Q: The target is a DUF1508 domain-containing protein from Streptomycetaceae.

Target sequence: MGDVLVGRGRCSAAQVGDGLYGWRLKALNGRVVGVSVPCYRTEEAALTACQALCLEGAVAIAEHARIAHVHQGVGWVWTVSLTAGRPLARSPRAYERYGTCRKSLGSFVALLEEVAA

Starting binder sequence: DENEELGVLEIRRRPDGTYVAIFTVKVPGGNKVFTFAPMTERQLRAFEEAASDFLPAIIRRERRRAEEEERRRQ

Predicted structure:
Amino acid sequence: MGDVLVGRGRCSAAQVGDGLYGWRLKALNGRVVGVSVPCYRTEEAALTACQALCLEGAVAIAEHARIAHVHQGVGWVWTVSLTAGRPLARSPRAYERYGTCRKSLGSFVALLEEVAA
Amino acid sequence: DENEELGVLEIRRRPDGTYVAIFTVKVPGGNKVFTFAPMTERQLRAFEEAASDFLPAIIRRERRRAEEEERRRQ
Repeated sequence: MGDVLVGRGRCSAAQVGDGLYGWRLKALNGRVVGVSVPCYRTEEAALTACQALCLEGAVAIAEHARIAHVHQGVGWVWTVSLTAGRPLARSPRAYERYGTCRKSLGSFVALLEEVAA
Repeated sequence: DENEELGVLEIRRRPDGTYVAIFTVKVPGGNKVFTFAPMTERQLRAFEEAASDFLPAIIRRERRRAEEEERRRQ
């Protein structure tokens, strides 16, 4: 139930639907820097998925990140897909400007730089 | 839906320290790929600042072209 420390951040789980959970990666000041794309059946599964993604490390995450313009959000989002075409993480929101989205991804990656490889 | 990706921008760093931007627009009938000329880091920052306006415009243009092409086939 509590947050799980990963590098300079925390994985937390939150309910996203009836019996469905997602994870959030937070900076130490509580700011959400990334969220799950898939849903999970338990809080434990969500936390495990967050930890597993973070253990991939900053270089792997940066290499698998994409920034895309999305239609209905009228903005830019980033996603991370470690397996063929299946996104695991995304930006916590859409951003009006590309540069802001790029900085958001940079914040996510920066939290992972102190995770043991 | 609100998560439908319409255009994907990739920035690749070349061994000589310059950057290449590749923009893929998703349209019916296949993706359209735009490769921009190599840029210095300073040029890349200017490109990224401008990208917020001109890349969505490219998406709109290419989707309009795809719609026109579909109408011609019918």

A: All structures and effects on binding here are computed predictions, untested by experiment.

Q: Step 1 makes P15A in a binder loop and R45E in its first helix. Does the pair reduce predicted binding?

A: The starting design has no reliable placement on the target, so neither old residue has known contacts. Predicted binding stays about level. The variant cannot be placed either, and the start remains the reference, the design to build on and compare against.

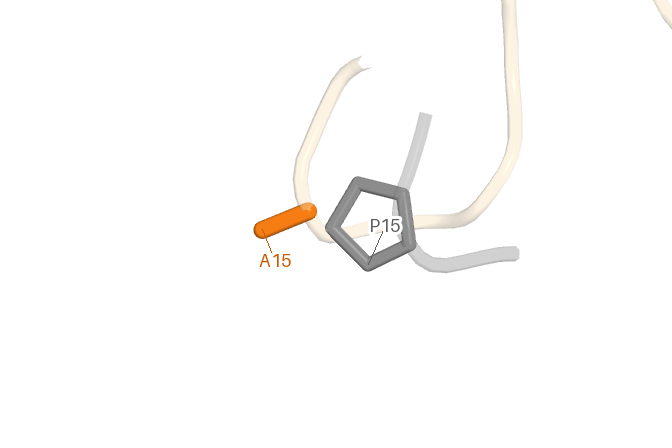
P15A, with no target residue near enough to draw; close-ups show old side chains in gray, new ones in orange and target residues in blue. The close-ups each come from a single predicted structure, whose polar contacts are dashed; only those that persist from model to model count as bonds in the text.

Q: Would step 2, E5M in the binder's opening loop and L9R in its first strand, be a gain or a loss?

A: A predicted loss, so both are dropped. With neither design reliably docked, contacts cannot say why.

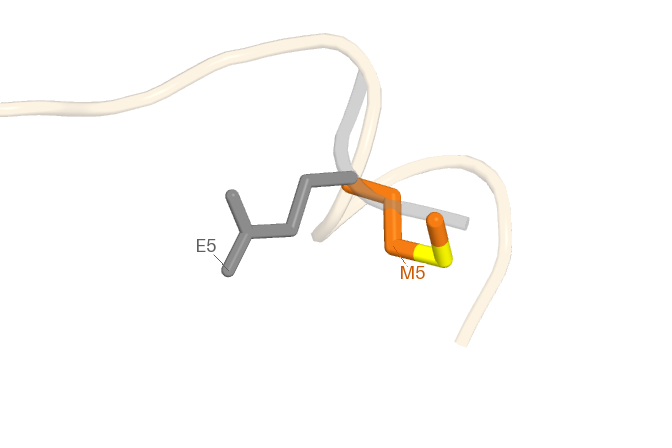
E5M, with the old binder overlaid on the new pose and no target residue near enough to draw.

Q: For step 3, can I order E2T in that loop and D53W in the helix without worrying about losing binding?

A: Predicted binding should hold steady, though how the binder would sit is still uncertain. The reference is unchanged.

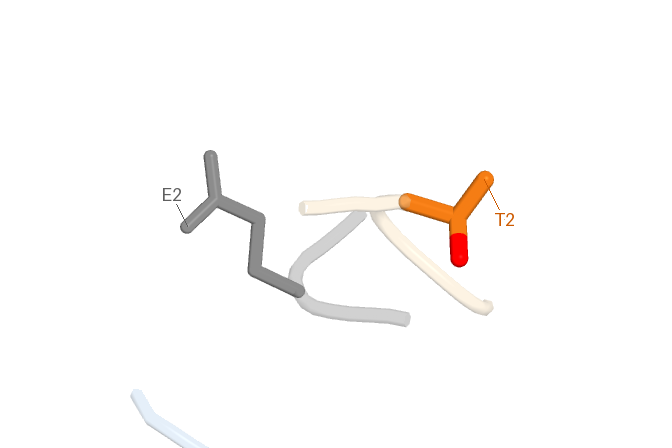
E2T, with the old binder overlaid on the new pose and no target residue within drawing range.

Q: Step 4 combines D1E at the binder's tip, F23W in its second strand and A51Y in the helix. Would it bind less well than the reference?

A: Yes, it is predicted to bind less well. Two side chains become considerably bulkier, but without a trustworthy complex the cause is unknown.

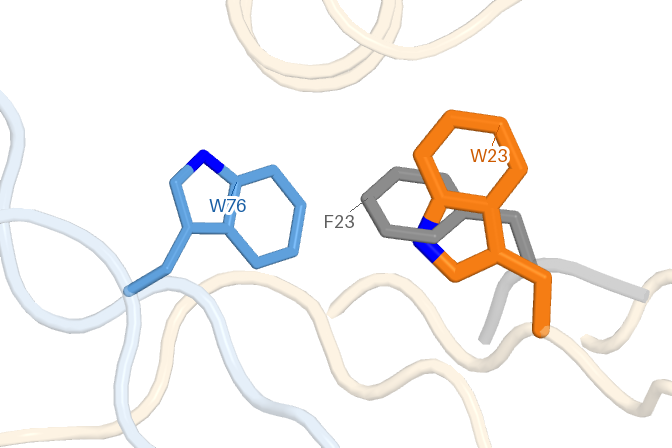
F23W, shown with target W76.

Q: What does step 5, E4Q in the loop and S52M in the helix, do to the strength of the complex?

A: It weakens it in the prediction. Again there are no dependable contacts to interpret, and the start stays the reference.

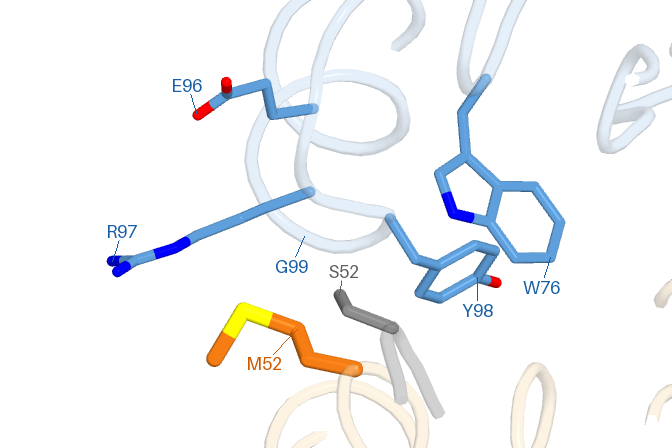
S52M, shown with target W76, R97, Y98 and G99.

Q: Step 6 makes G7A in the first strand and E48N in the helix, neither with known contacts. Does it reduce binding?

A: No, predicted binding increases greatly, and this becomes the reference. The binder now has a defined placement. Its A7 pairs backbone to backbone with H69 on a target strand, while its N48 hydrogen-bonds to Y98 and rests against R102 on a target helix.

Alanine is less flexible than glycine and may steady the pairing strand, while asparagine offers tyrosine a compact, neutral partner. Either substitution, or both, could be responsible.

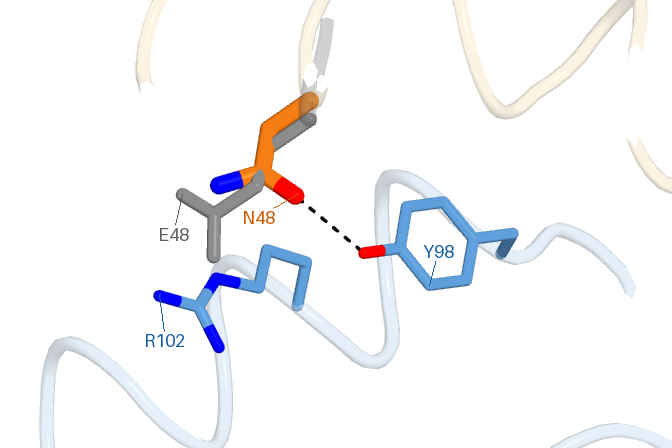
E48N, shown with target Y98 and R102, the old binder overlaid on the new pose.

Q: Step 7 is L9I with S52D. Binder L9 pairs with the backbone of target I67 and touches Y98, and binder S52 hydrogen-bonds to the backbone of target G99. A gain or a loss?

A: A predicted gain, and both carry forward. Binder I9 keeps leucine's contacts and also nestles against target I67. Binder D52 lies against target R97 and Y98 and hydrogen-bonds to the backbones of Y98 and G99. Binder V8 gains contact with target A68, while binder residues 11 to 13 lose contacts along target E63 to A65.

Isoleucine's branching suits strands, and aspartate is good at capping exposed backbone NH groups where a helix begins. Either could explain the gain.

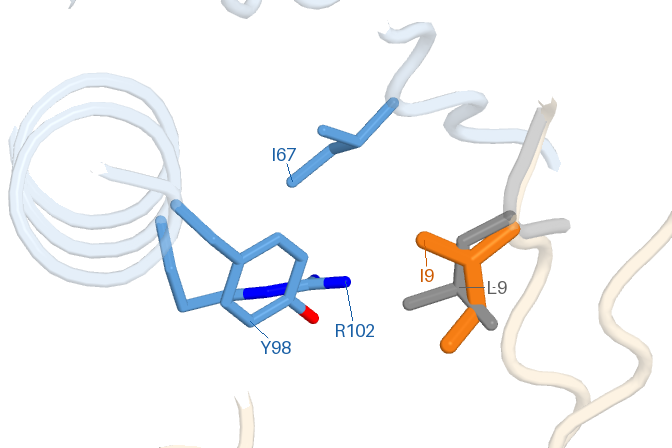
L9I, shown with target I67, Y98 and R102.

Q: Step 8 makes L6D, V8W and E10Y. Binder L6 pairs with target H69 and touches H69 and H71. Binder V8 and E10 both touch target R66, and V8 also meets target A68. Can I order this without fear of losing binding?

A: Yes, binding is expected to improve, and all three join the reference. Binder D6 keeps the old contacts and adds a hydrogen bond to target H69. Binder W8 covers target R66 and A68, and binder Y10 covers target A65 and R66. A close approach between binder K26 and target R66, both positive, also disappears.

Aromatic rings plausibly suit arginine's flat charged end, and aspartate suits histidine, though the contributions cannot be separated.

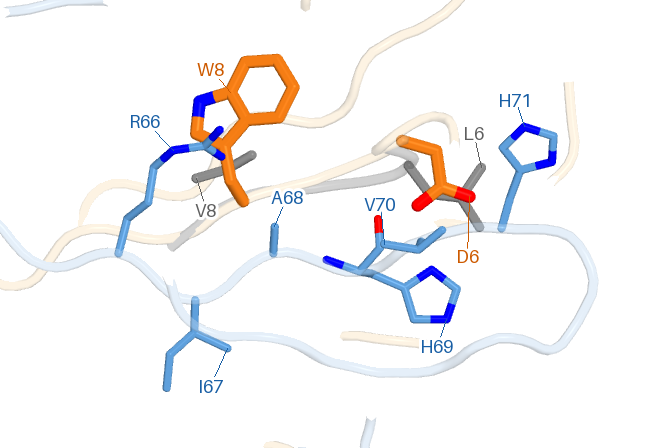
L6D and V8W, shown with target R66 through H71.

Q: Step 9 is R12L with D52E. Binder R12 hydrogen-bonds to the backbone of target E63, and binder D52 now has a salt bridge to target R97 besides its earlier contacts. Would this variant bind less well?

A: No, about as well in the prediction, so the reference stays. Binder L12 only grazes target E63. Binder E52 loses target Y98 but keeps the R97 salt bridge and the G99 backbone bond, which may be enough. The bond from binder R12 appears dispensable.

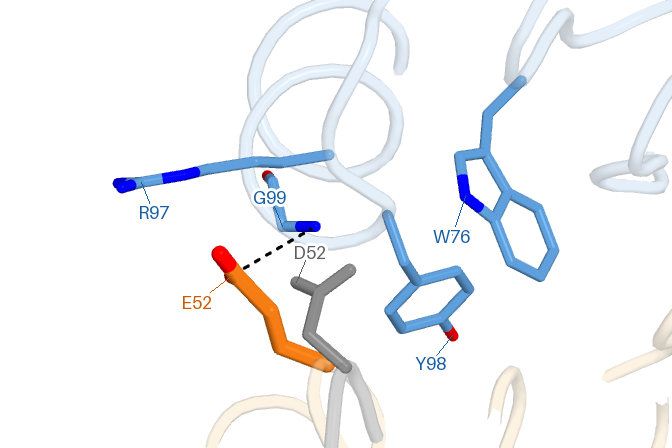
D52E, shown with target W76, R97, Y98 and G99.

Q: Step 10 makes Y10H and N48E. Binder Y10 lies on target A65 and R66, and binder N48 sits against target Y98 and R102, hydrogen-bonding to Y98. What happens to the strength of the complex?

A: It is predicted to weaken. Binder H10 keeps target R66 but loses A65. Binder E48 retains asparagine's contacts and even adds a salt bridge to target R102, so its contacts don't explain the drop. The smaller ring at position 10 may be the cost, and an added salt bridge evidently guarantees no gain.

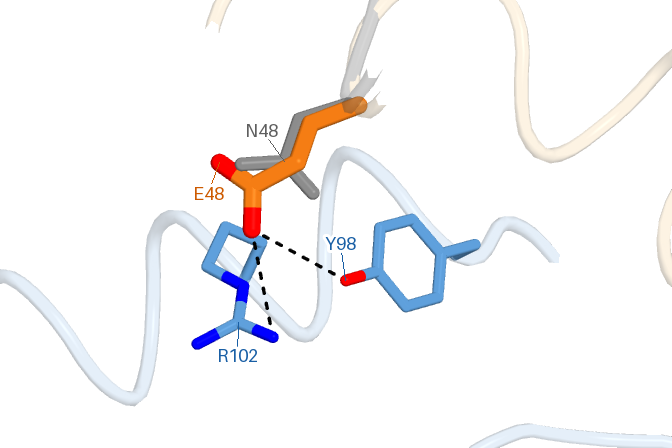
N48E, shown with target Y98 and R102.

Q: Step 11 changes that same asparagine with N48T and adds I59V, where binder I59 touches target H69. Does this reduce binding?

A: Yes, modeled binding falls. Binder T48 still touches target Y98 and R102 but lacks the hydrogen bond, and the shorter V59 makes no lasting contact. Binder D52 also trades its bond to target G99 for one to W76, and binder D6 shifts toward target H71. The binder's helix probably sits less snugly.

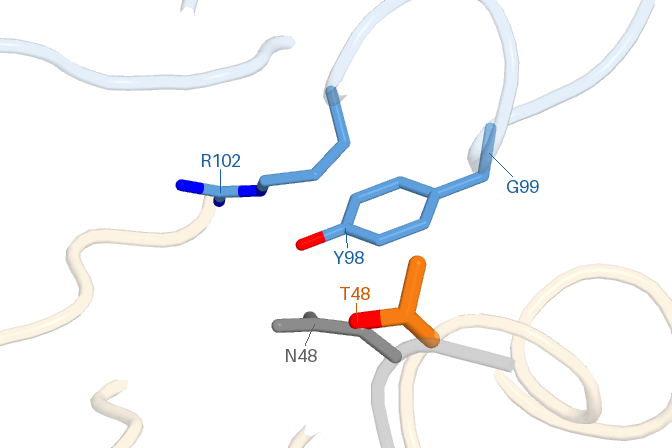
N48T, shown with target Y98, G99 and R102.

Q: Step 12 is E2L, A7K and I9L. Binder E2 touches target Q72, binder A7 pairs with target H69, and binder I9 sits against target I67 and Y98. Would that be a gain or a loss?

A: A large predicted loss. Binder L2 has no stable contact, and L9 keeps its backbone pairing but stops packing against target I67. Binder K7 adds contacts with target H69 and W76, while binder L55 loses target W76 and Y98. The long lysine may crowd out the helix, though the other substitutions could share the blame.

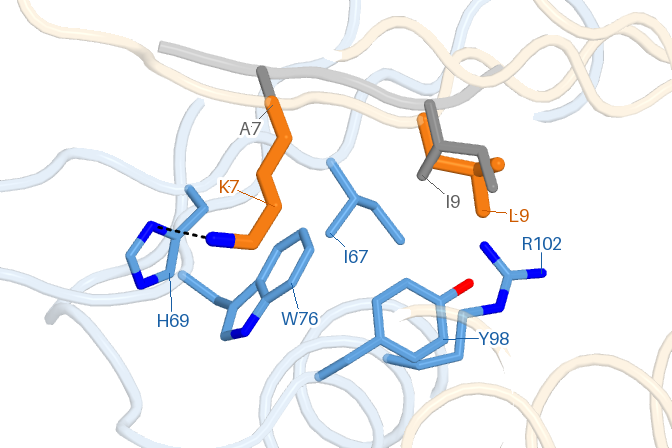
I9L and A7K, shown with target I67, H69, W76 and Y98.

Q: Step 13 makes E4K, D6N and L55T. Binder E4 pairs with and leans on target H71, binder D6 engages target H69 and H71, and binder L55 lies against target W76 and Y98. Is it safe to order?

A: No, binding is predicted to drop. Binder K4 and N6 keep their hydrogen bonds but pack less against the histidines. Binder T55 touches target H69 and W76 but leaves Y98. Binder I9 also slips from target I67 toward W76, and binder Y10 from target A65 and R66 toward E63. A small polar threonine may fill the aromatic patch less well than leucine.

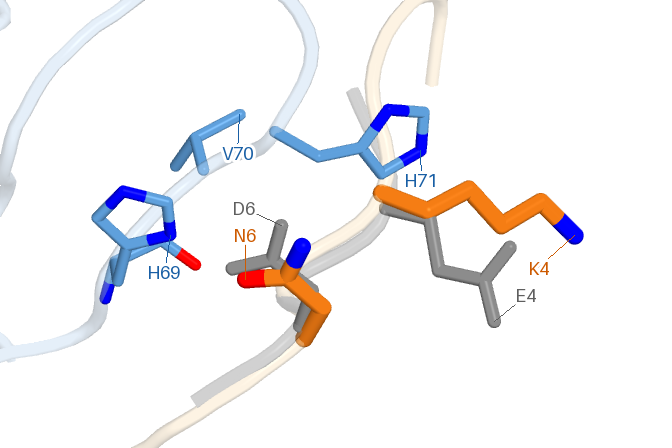
D6N and E4K, shown with target H69, V70 and H71.

Q: Step 14 is E5A with I9P. Binder E5 forms a salt bridge with target R66 and touches A68, and binder I9 pairs with target I67. Would this bind less well than the reference?

A: Yes, far less well by prediction. Binder A5 loses the salt bridge and merely brushes the target strand. Binder P9 touches target W76 and Y98 but no longer pairs with I67, and hydrogen bonds from binder E4 and N48 vanish too. Proline has no backbone NH to donate, so it likely disrupts the paired strand.

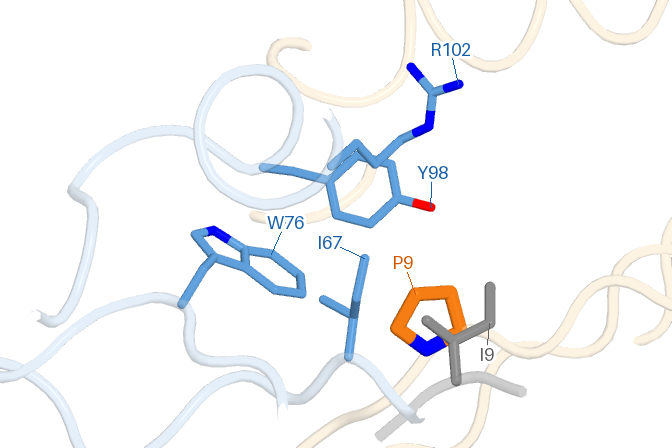
I9P, shown with target I67, W76, Y98 and R102.

Q: Step 15 combines I11W, D52Y and I59S. Binder I11 only skims target Y98 and R102, binder D52 bonds to target R97, Y98 and G99, and binder I59 touches target H69. What does this do to the complex?

A: It greatly weakens the modeled complex. Binder W11 reaches target I67, but binder S59 loses steady contact. Binder Y52 keeps the bond to target G99 while giving up those to R97 and Y98. Binder I9 and N48 also stop packing against target Y98. Losing both the acid and this packing probably outweighs the new contacts, including a salt bridge from binder R13 to target E63.

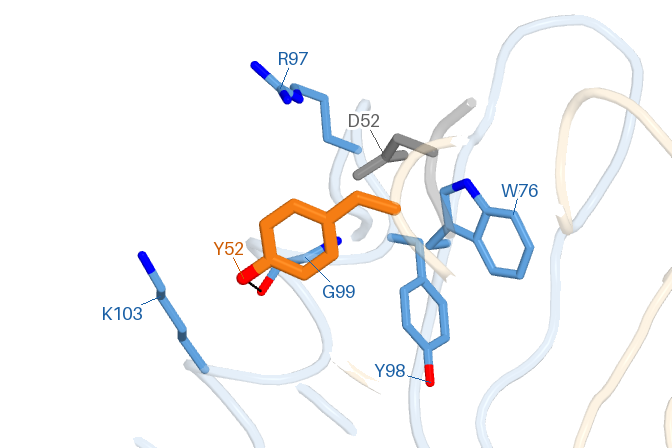
D52Y, shown with target W76, R97, Y98, G99 and K103.

Q: Step 16 pairs E4R, where the old residue lies along target H71, with D52E, where it bridges to target R97. Does that reduce binding?

A: No, predicted binding holds, and the reference is kept. Binder R4 preserves the pairing and packing with target H71 despite the reversed charge, suggesting charge matters little there. Binder E52 again holds target R97 and G99.

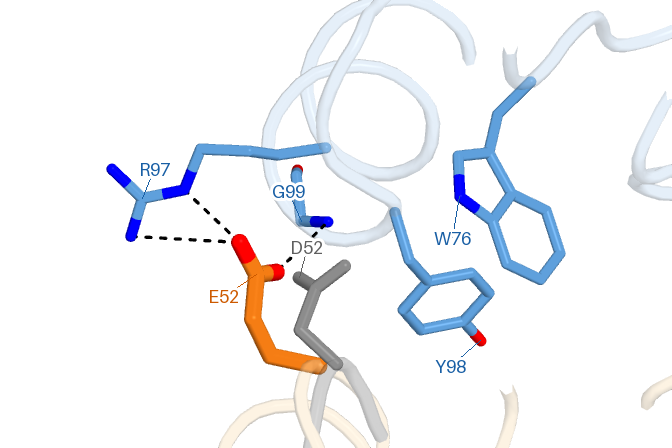
D52E, shown with target W76 and R97 through G99.

Q: Step 17 is D6Y with A51F. Binder D6 hydrogen-bonds to target H69 and touches H71, and binder A51 rests on target Y98. A gain or a loss?

A: A large loss in predicted binding. Both rings add contacts, binder Y6 with target V70 and binder F51 with target W76, yet binder L55 loses target W76 and Y98. Phenylalanine may displace the leucine, echoing step 12, although D6Y cannot be ruled out.

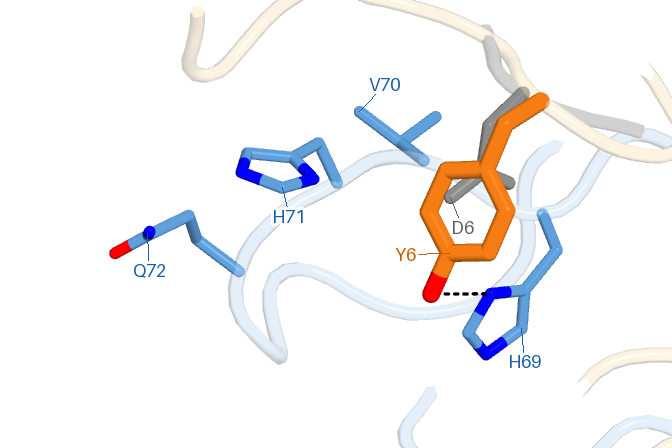
D6Y, shown with target H69, V70, H71 and Q72.

Q: Step 18 makes E4D and I9K, where the old side chains touch target H71 and target I67 and Y98, respectively. Can I order it without worrying?

A: No, binding is expected to drop sharply. Both backbone pairings survive, but binder D4 stops packing against target H71. Binder K9 hydrogen-bonds to target Y98 while losing side-chain contact with I67. Placing a charge in this largely nonpolar spot is a likely cost.

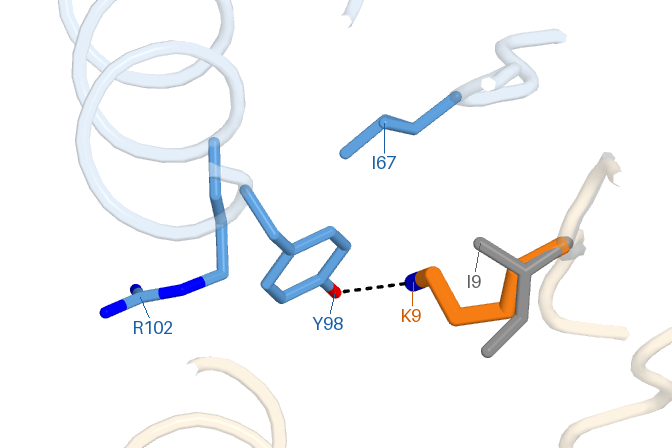
I9K, shown with target I67, Y98 and R102.

Q: Which design comes out best overall?

A: The reference from step 8, carrying L6D, G7A, V8W, L9I, E10Y, E48N and S52D. It is predicted to bind far better than the start, with a confidently modeled interface.

Its sequence: DENEEDAWIYIRRRPDGTYVAIFTVKVPGGNKVFTFAPMTERQLRAFNEAADDFLPAIIRRERRRAEEEERRRQ

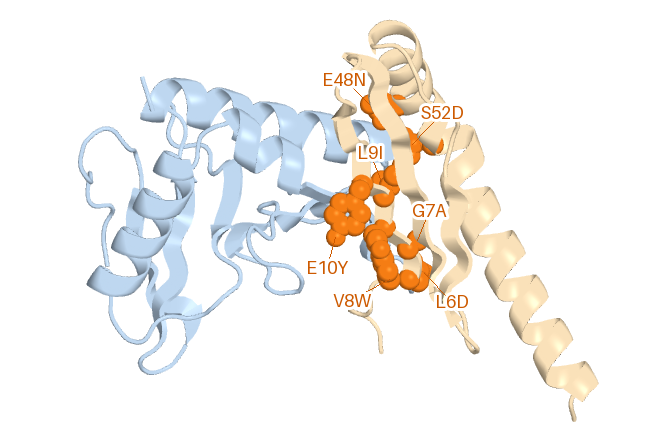
The whole final complex, with the target pale blue, the binder pale orange and side chains that differ from the start as orange spheres.

Q: What does this target want from a binder?

A: The predictions favor a binder that pairs its backbone with target I67, H69 and H71 through positions 4, 6, 7 and 9, and lays a helix over target W76 and Y98. Because substitutions came in groups, preferences at single positions are inferences.

Along the binder's strand, they favor aspartate at 6 beside the target histidines, a small alanine at 7, aromatic rings at 8 and 10 around target R66, and isoleucine at 9 against target I67 and Y98. On its helix, they favor asparagine at 48, a small residue at 51, either acid at 52 for target R97 and the nearby backbone, and sizable nonpolar side chains at 55 and 59. Binder positions 4 and 12 tolerate some change.

They argue against proline or positive charge at binder position 9, bulk at 7 or 51 that could displace L55, and smaller side chains at 55 or 59. Extra contacts tend not to help when they cost the existing packing around target I67, W76 and Y98.